The target, a DUF1643 domain-containing protein: MSATISADGVYRYELSRSLYRLSPTAGGTCLFVMLNPSTADANTDDPTIRRCIGFAAAWDFAQFDVVNLFAYRATDPADLLRARAAGDDVVGPDNDEHIVNAHRRADRTVVAWGAKAPADRVADVVDMLGRGLYCLGTTKDGSPRHPLYVRADTDLVEWGSNA

The starting design, a 65-residue minibinder: DEKKERAFLLKQALKSWKAIEEDSDEKLTKADGFNLYSSFMDSPEYPTTDESFEKVLKENGLEVV

Structure prediction before any mutation:
């Protein structure tokens, strides 16, 4: 269990969990790309991370990593969006580097930031990630669904343009 | 505080449950419902058990298949 949190505690750039106890013969790394971190850290899981554990174990991965469109830690996404509207740096100065490096390490990248993600930030991150993305299904506007809003047995599907 | 946090988590669990039912037009299985509820509410101080889960179903008018 690990997490990369800024010295002032404002940003969580990355979170990782090992799954070898659940799937000792499993291999590979799954990356989840969500909206922003809540309170989960190196020692504590939140509901989202617990759900991700279930998915990644069911998909037979040895490990999963989490990065976010915004590294700013907030339990309620409304607080994130309010901070952004106020002019705060909610992305975080190191976040893009963490996204790119985590994606490079992953065997499967699952996007799951939901319908409330700002379109301009989505476009920037999609440009970083490129092709070959997966999701847990899409909302009516095509946004990739969050792990807490799908069934536990949901299968991965391709997301975005593969051209 | 702890009481407010648990009330918030319960509200979020019920919201997620109803959203999944509405999207699929199906009731959750007992296993799916237990897993979803436990993701929000399970803790060392308040472990989710079959008994506590059944109580939540009754108190909130939730049904499983």

The target site was rich in positive charge. It combined a helical patch (P47, R50 and R51) with loop residues T75, K116, R145, L148, Y149, V150, R151 and D153. The binder's first helix lay against target Y149, its second helix faced the helical patch, and the loop between them passed target R151.

The structures and effects described here come from a structural model, and are plausible predictions that no experiment has verified. Each round made one or more swaps in the working design, meaning the best design up to that point, and was compared with it.

## Round 1: L28F

L28, in the binder's loop, only grazed target R151. With L28F, computed binding went down sharply, and the binder could no longer be placed reliably on the target. So faint a contact did not explain the loss, though the loop may have lacked room for an aromatic ring. L28 stayed.

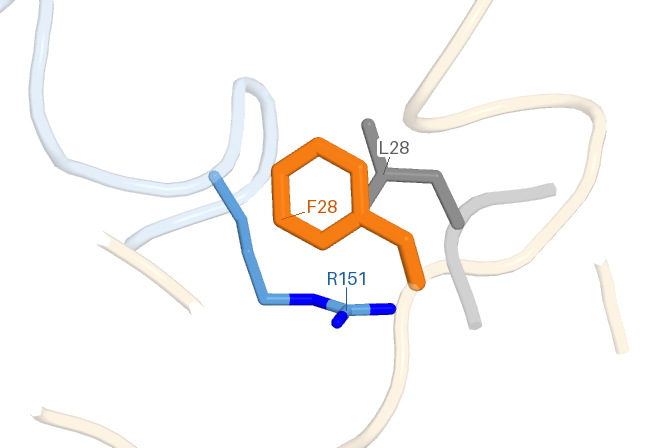
L28F near target R151, with the old side chain in gray, the new one in orange and target residues in blue. Throughout, dashed lines are the polar contacts of just the one model drawn; the description keeps to bonds found in a majority of the models.

## Round 2: S16T

In the first helix, binder S16 hydrogen-bonded to the backbone of target L148 and rested against Y149. S16T was predicted to be deleterious and was dropped. Threonine touched both target residues but made no hydrogen bond, and binder I20 lost contact with target V150. The added methyl group probably shifted how the helix sat.

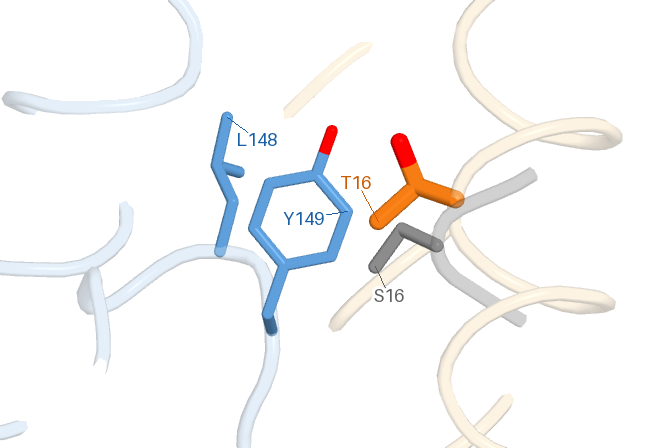
S16T beside target L148 and Y149.

## Round 3: K15Q, D23E, E26D and L28D

In the binder's first helix, K15 lay near the like charge of target K116, and D23 formed a salt bridge with target R145. In its loop, E26 held target R151 by a salt bridge and a backbone hydrogen bond, while L28 brushed the same arginine. Together, the swaps were predicted to weaken binding greatly and were discarded. No dependable pose emerged, and no single swap could be blamed.

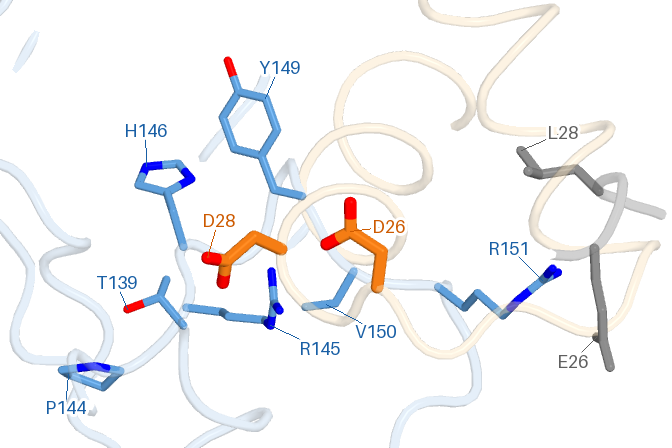
E26D and L28D laid onto the earlier design's pose, with target residues including R145, Y149 and R151.

## Round 4: S39L

Binder S39, in the second helix, made a backbone hydrogen bond with target R50. S39L was predicted to strengthen binding and entered the working design. Leucine kept that bond and also lay against target R50 and R51. An arginine has a nonpolar stem beneath its charged tip, and covering these stems likely outweighed the hydrogen bonds to target R151 that binder S24 and E26 lost.

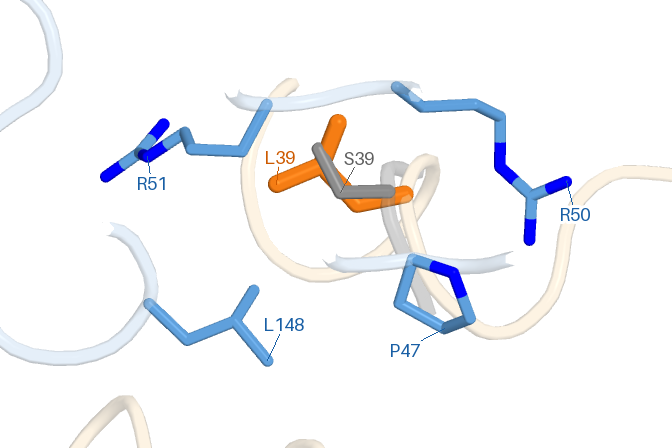
S39L among target P47, R50, R51 and L148.

## Round 5: D32E

Binder D32, also in the second helix, formed a salt bridge with target R151. Computed binding went up with D32E, which was carried forward. Glutamate retained the bridge but came near the negative charge of target D153, so the contacts alone did not explain the gain. Its longer reach or greater helix propensity may have helped.

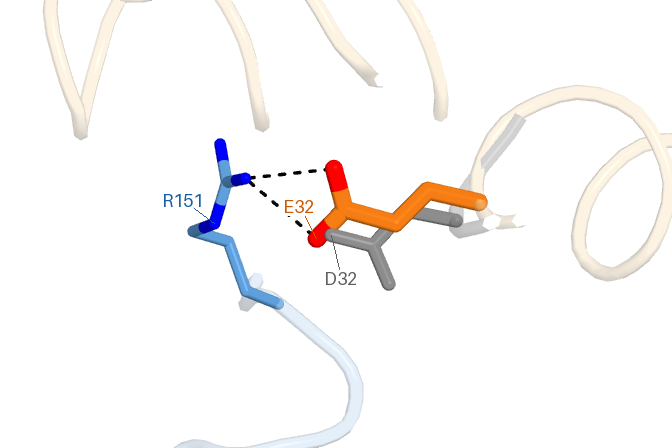
D32E beside target R151.

## Round 6: E5R

E5R reversed a charge in the binder's first helix, at a position with no lasting target contact. The swap was predicted to be neutral and was not kept. Arginine found no steady partner either, and was probably too far from the site for its charge to matter.

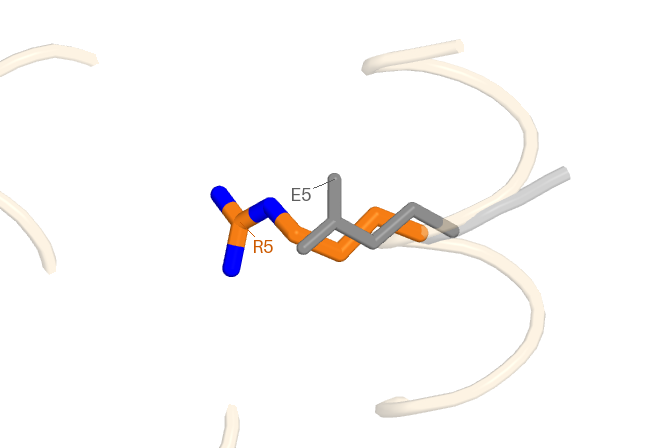
E5R, with no target residue near enough to be drawn.

## Round 7: L36E

Binder L36, in the second helix, now made only light contact with target R51. L36E was predicted to weaken binding, so leucine remained. The glutamate did form a salt bridge with target R51. A charged group entering an interface must shed some water, however, and the new pairing may not have repaid that cost.

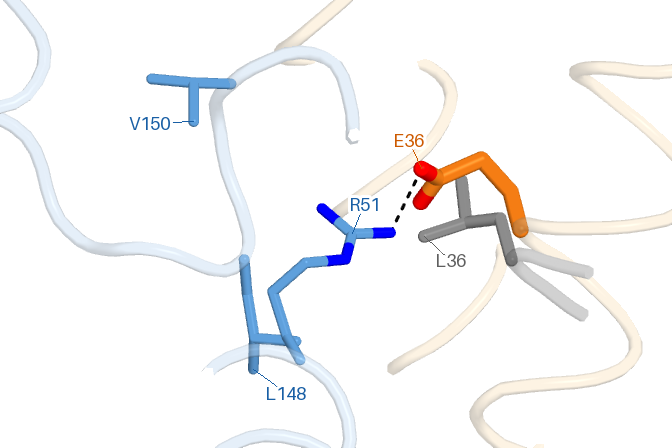
L36E with target R51, L148 and V150.

## Round 8: I20V

From the first helix, binder I20 nestled against target Y149, V150 and R151. I20V left computed binding about the same, and the working design kept isoleucine. Valine, one carbon smaller, reached the same target residues, which probably explained why it was tolerated.

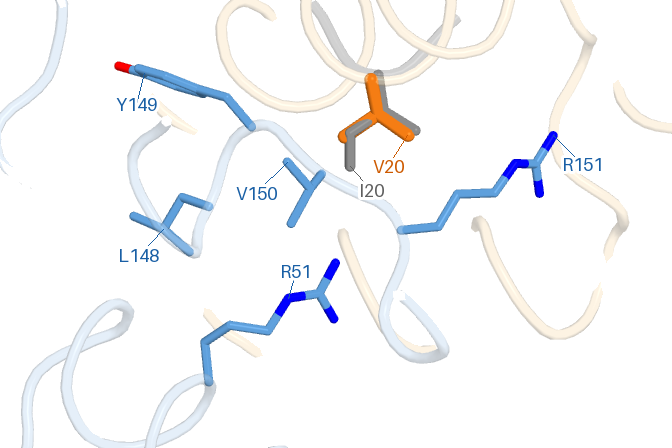
I20V with target R51, L148, Y149, V150 and R151.

## Round 9: I20A

I20A cut further into the isoleucine that met target Y149, V150 and R151. Computed binding went down, and the swap was set aside. Alanine reached only target V150, although binder S24 and L28 settled against target R151. Together with the valine result, this suggested that the position needed enough nonpolar bulk to span the target loop.

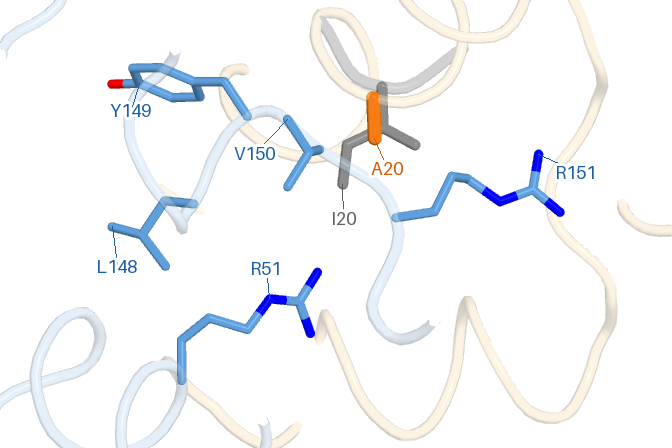
I20A facing target R51 and the loop from L148 to R151.

## Round 10: K27E

K27, in the binder's loop, had only glancing contact with target R151. K27E was predicted to be neutral and was not adopted. Glutamate engaged the arginine no more than lysine had. An opposite charge apparently offered little unless it was positioned to pair.

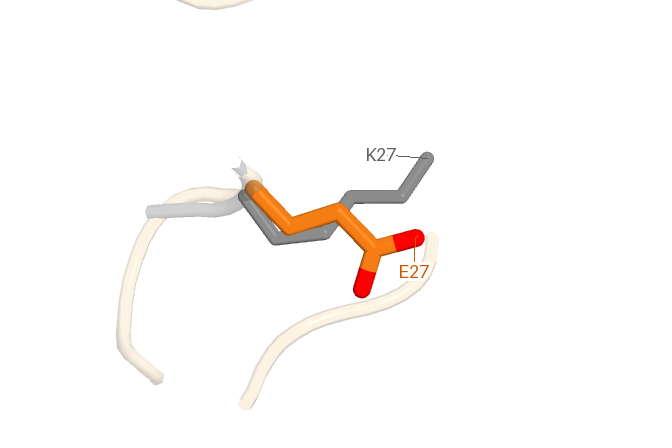
K27E, with no target residue within drawing range.

## Round 11: K15N, K27P, L36W and F40L

Binder K15 lay against target Y149 and near K116, while binder K27 and L36 skimmed target R151 and R51, respectively. F40, in the binder's second helix, covered target P47 and L148. The combination was predicted to be strongly deleterious and was rejected. It gave no trustworthy pose. A stiffened loop, a bulky tryptophan or the missing phenylalanine ring could each have contributed.

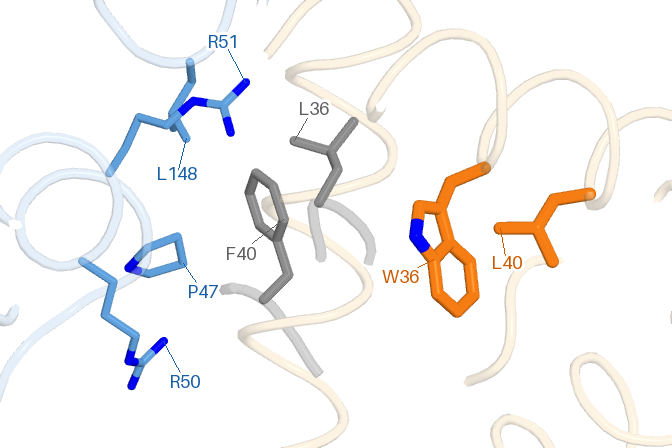
F40L and L36W laid onto the earlier design's pose, with target P47, R50, R51 and L148.

## Round 12: K15R, A19H, E32F and F40V

In the binder's first helix, K15 and A19 both touched target Y149. In its second, E32 paired with target R151, and F40 lay on target P47 and L148. Computed binding fell steeply with these swaps, and none was kept. The model could not settle on a pose. Phenylalanine cannot form a salt bridge and valine covers less surface than a ring, but neither effect was isolated.

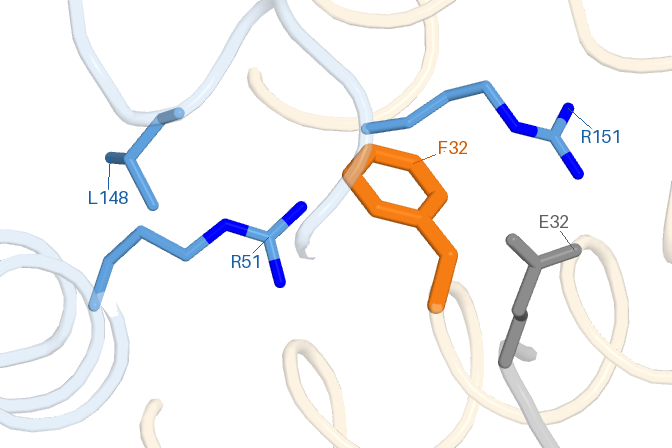
E32F superimposed on the earlier design's pose, with target R51, L148 and R151.

## Round 13: K27Q, E32M, L36Q and F40L

These swaps replaced binder K27 and L36, at the fringes of target R151 and R51, along with binder E32, bridged to target R151, and binder F40, seated on target P47 and L148. They were predicted to weaken binding severely, and the working design stood. Again no reliable pose was found. Like the previous round, this one removed both the acid and the ring, hinting that at least one mattered.

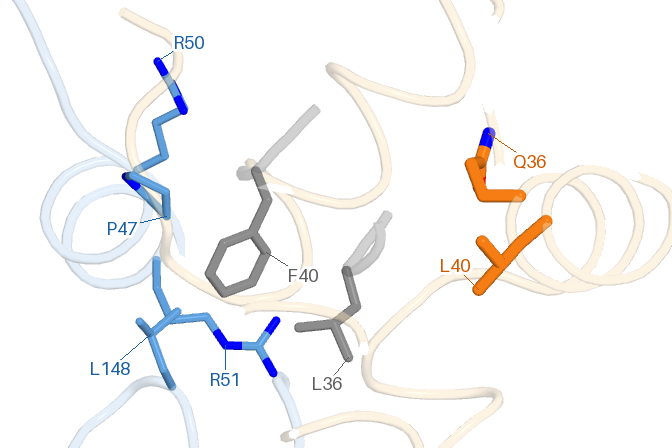
F40L and L36Q laid onto the earlier design's pose, near target P47, R50, R51 and L148.

## Round 14: S16A, E32D, L39H and K55E

Binder S16 contacted target L148 and Y149, binder E32 paired with target R151, and binder L39 lay across target R50 and R51. K55, in the binder's third helix, had no steady target partner. The set was predicted to be highly deleterious and was dropped.

Alanine kept contact with target Y149 but lost the hydrogen bond, aspartate kept the salt bridge, and histidine touched target P47, R50 and R51. These modest changes hardly explained so large a loss. Replacing both previously favored residues, binder E32 and L39, was a plausible cause.

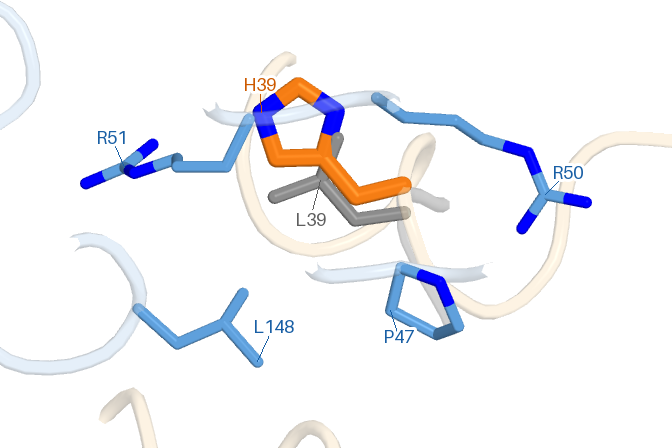
L39H among target P47, R50, R51 and L148.

## Round 15: A19V

Binder A19 presented its methyl group to target Y149. With A19V, computed binding dropped sharply, so alanine was retained. No credible pose remained to inspect. Valine branches right beside the backbone, which may have crowded the tyrosine or strained the helix.

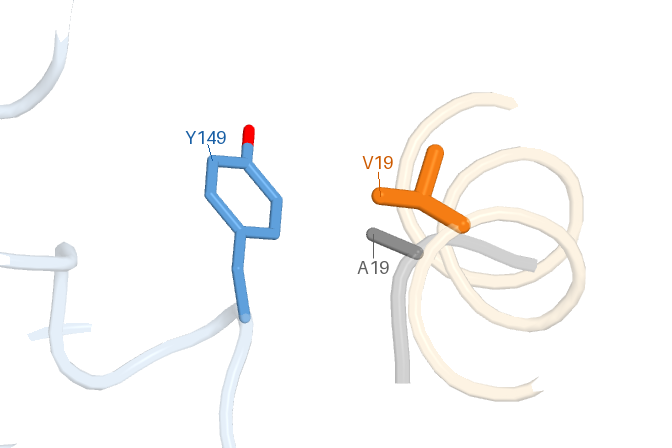
A19V laid onto the earlier design's pose, beside target Y149.

## Round 16: K3E, Q12E, S16A and A19M

All of these swaps fell in the binder's first helix. There, K3 and Q12 had no persistent target contacts, S16 hydrogen-bonded to target L148, and both S16 and A19 touched target Y149. The combination was predicted to be beneficial and became the working design.

Binder A16 and M19 both rested on target Y149, while the hydrogen bond disappeared and binder K15 lost contact with the tyrosine. Methionine is flexible and unbranched, so it may have fitted along the ring where valine could not. The new glutamates may also have complemented the positive site from a distance. No swap could be credited alone, and S16A had also appeared in an unfavorable set.

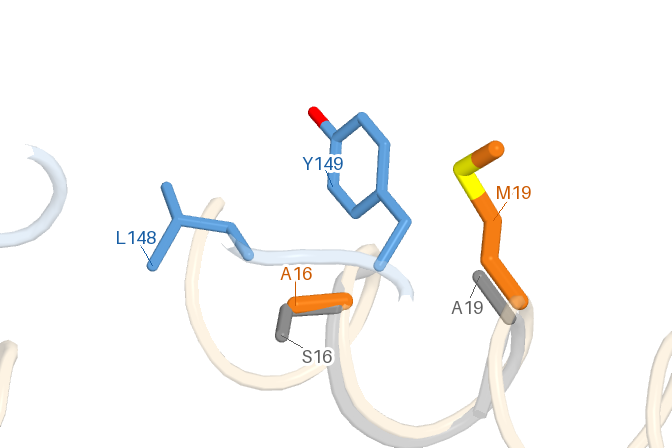
S16A and A19M beside target L148 and Y149.

## Round 17: L9K, L36E, L39F and F40D

Binder L9, in the first helix, grazed target P47, and binder L36 brushed target R51 and L148. Binder L39 and F40 together covered target P47, R50, R51 and L148. Computed binding went far down with these swaps, which were discarded. The binder had no well-defined placement, perhaps because charges had broken up its nonpolar face. Only L36E had been tried alone, and it had been unfavorable then too.

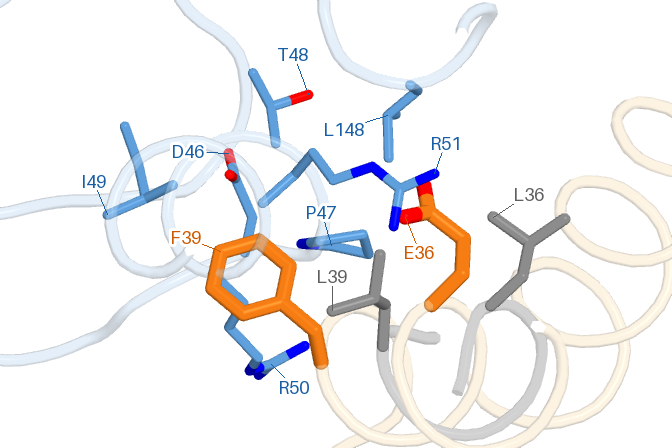
L39F and L36E superimposed on the earlier design's pose, with target D46 through R51 and L148.

## Round 18: S24D

Binder S24, at the end of the first helix, made marginal contact with target R151. S24D was predicted to be neutral and was left out. Aspartate formed salt bridges with target R145 and R151, but binder E26 exchanged its own bridge to target R151 for a backbone hydrogen bond. The acids may have competed for the arginine, cancelling any gain.

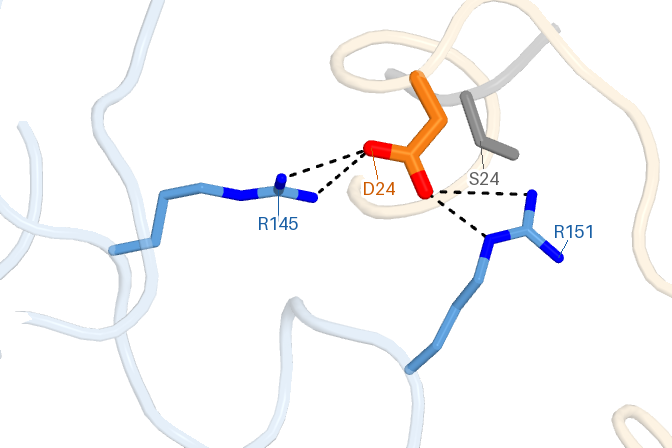
S24D with target R145 and R151.

## The resulting design

The best design overall came from round 16: DEEKERAFLLKEALKAWKMIEEDSDEKLTKAEGFNLYSLFMDSPEYPTTDESFEKVLKENGLEVV

It carried K3E, Q12E, S16A, A19M, D32E and S39L. Its predicted binding was far better than that of the starting design, and its interface was modelled with confidence.

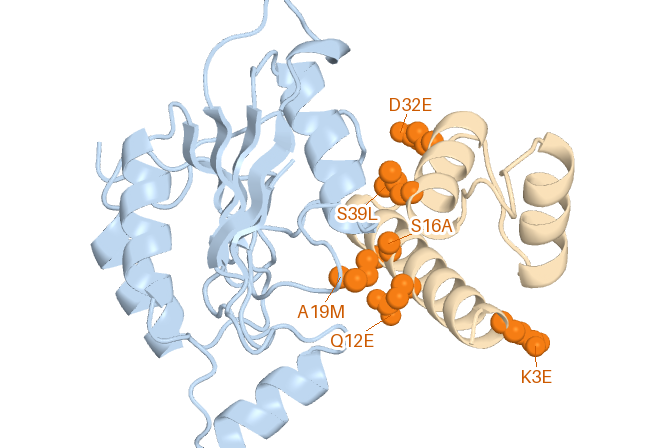
The whole final complex, with the target in pale blue, the binder in pale orange and side chains that differ from the start as orange spheres.

## What the target wanted from a binder

The predictions favored two nonpolar patches. In the binder's first helix, A16, M19 and I20 gathered around target Y149, with position 20 needing the bulk of valine or isoleucine. In its second helix, leucine at 39 covered target R50 and R51, and F40 covered target P47 and L148. Every variant lacking F40 fared much worse, although all carried other swaps too. Binder F8 against target T75, and binder N35 hydrogen-bonded to target R51, also took part but were never varied.

Around these patches, the favored design met arginines with acids: binder D23 paired with target R145, and binder E26 and E32 with target R151. Glutamate was preferred to aspartate at position 32. Further salt bridges brought no predicted benefit from binder position 24 and a loss from position 36, where leucine was the better choice.

On the binder, the predictions argued against the beta-branched side chains of threonine at 16 and valine at 19, against shrinking position 20 to alanine, and against putting phenylalanine in place of L28 in the loop.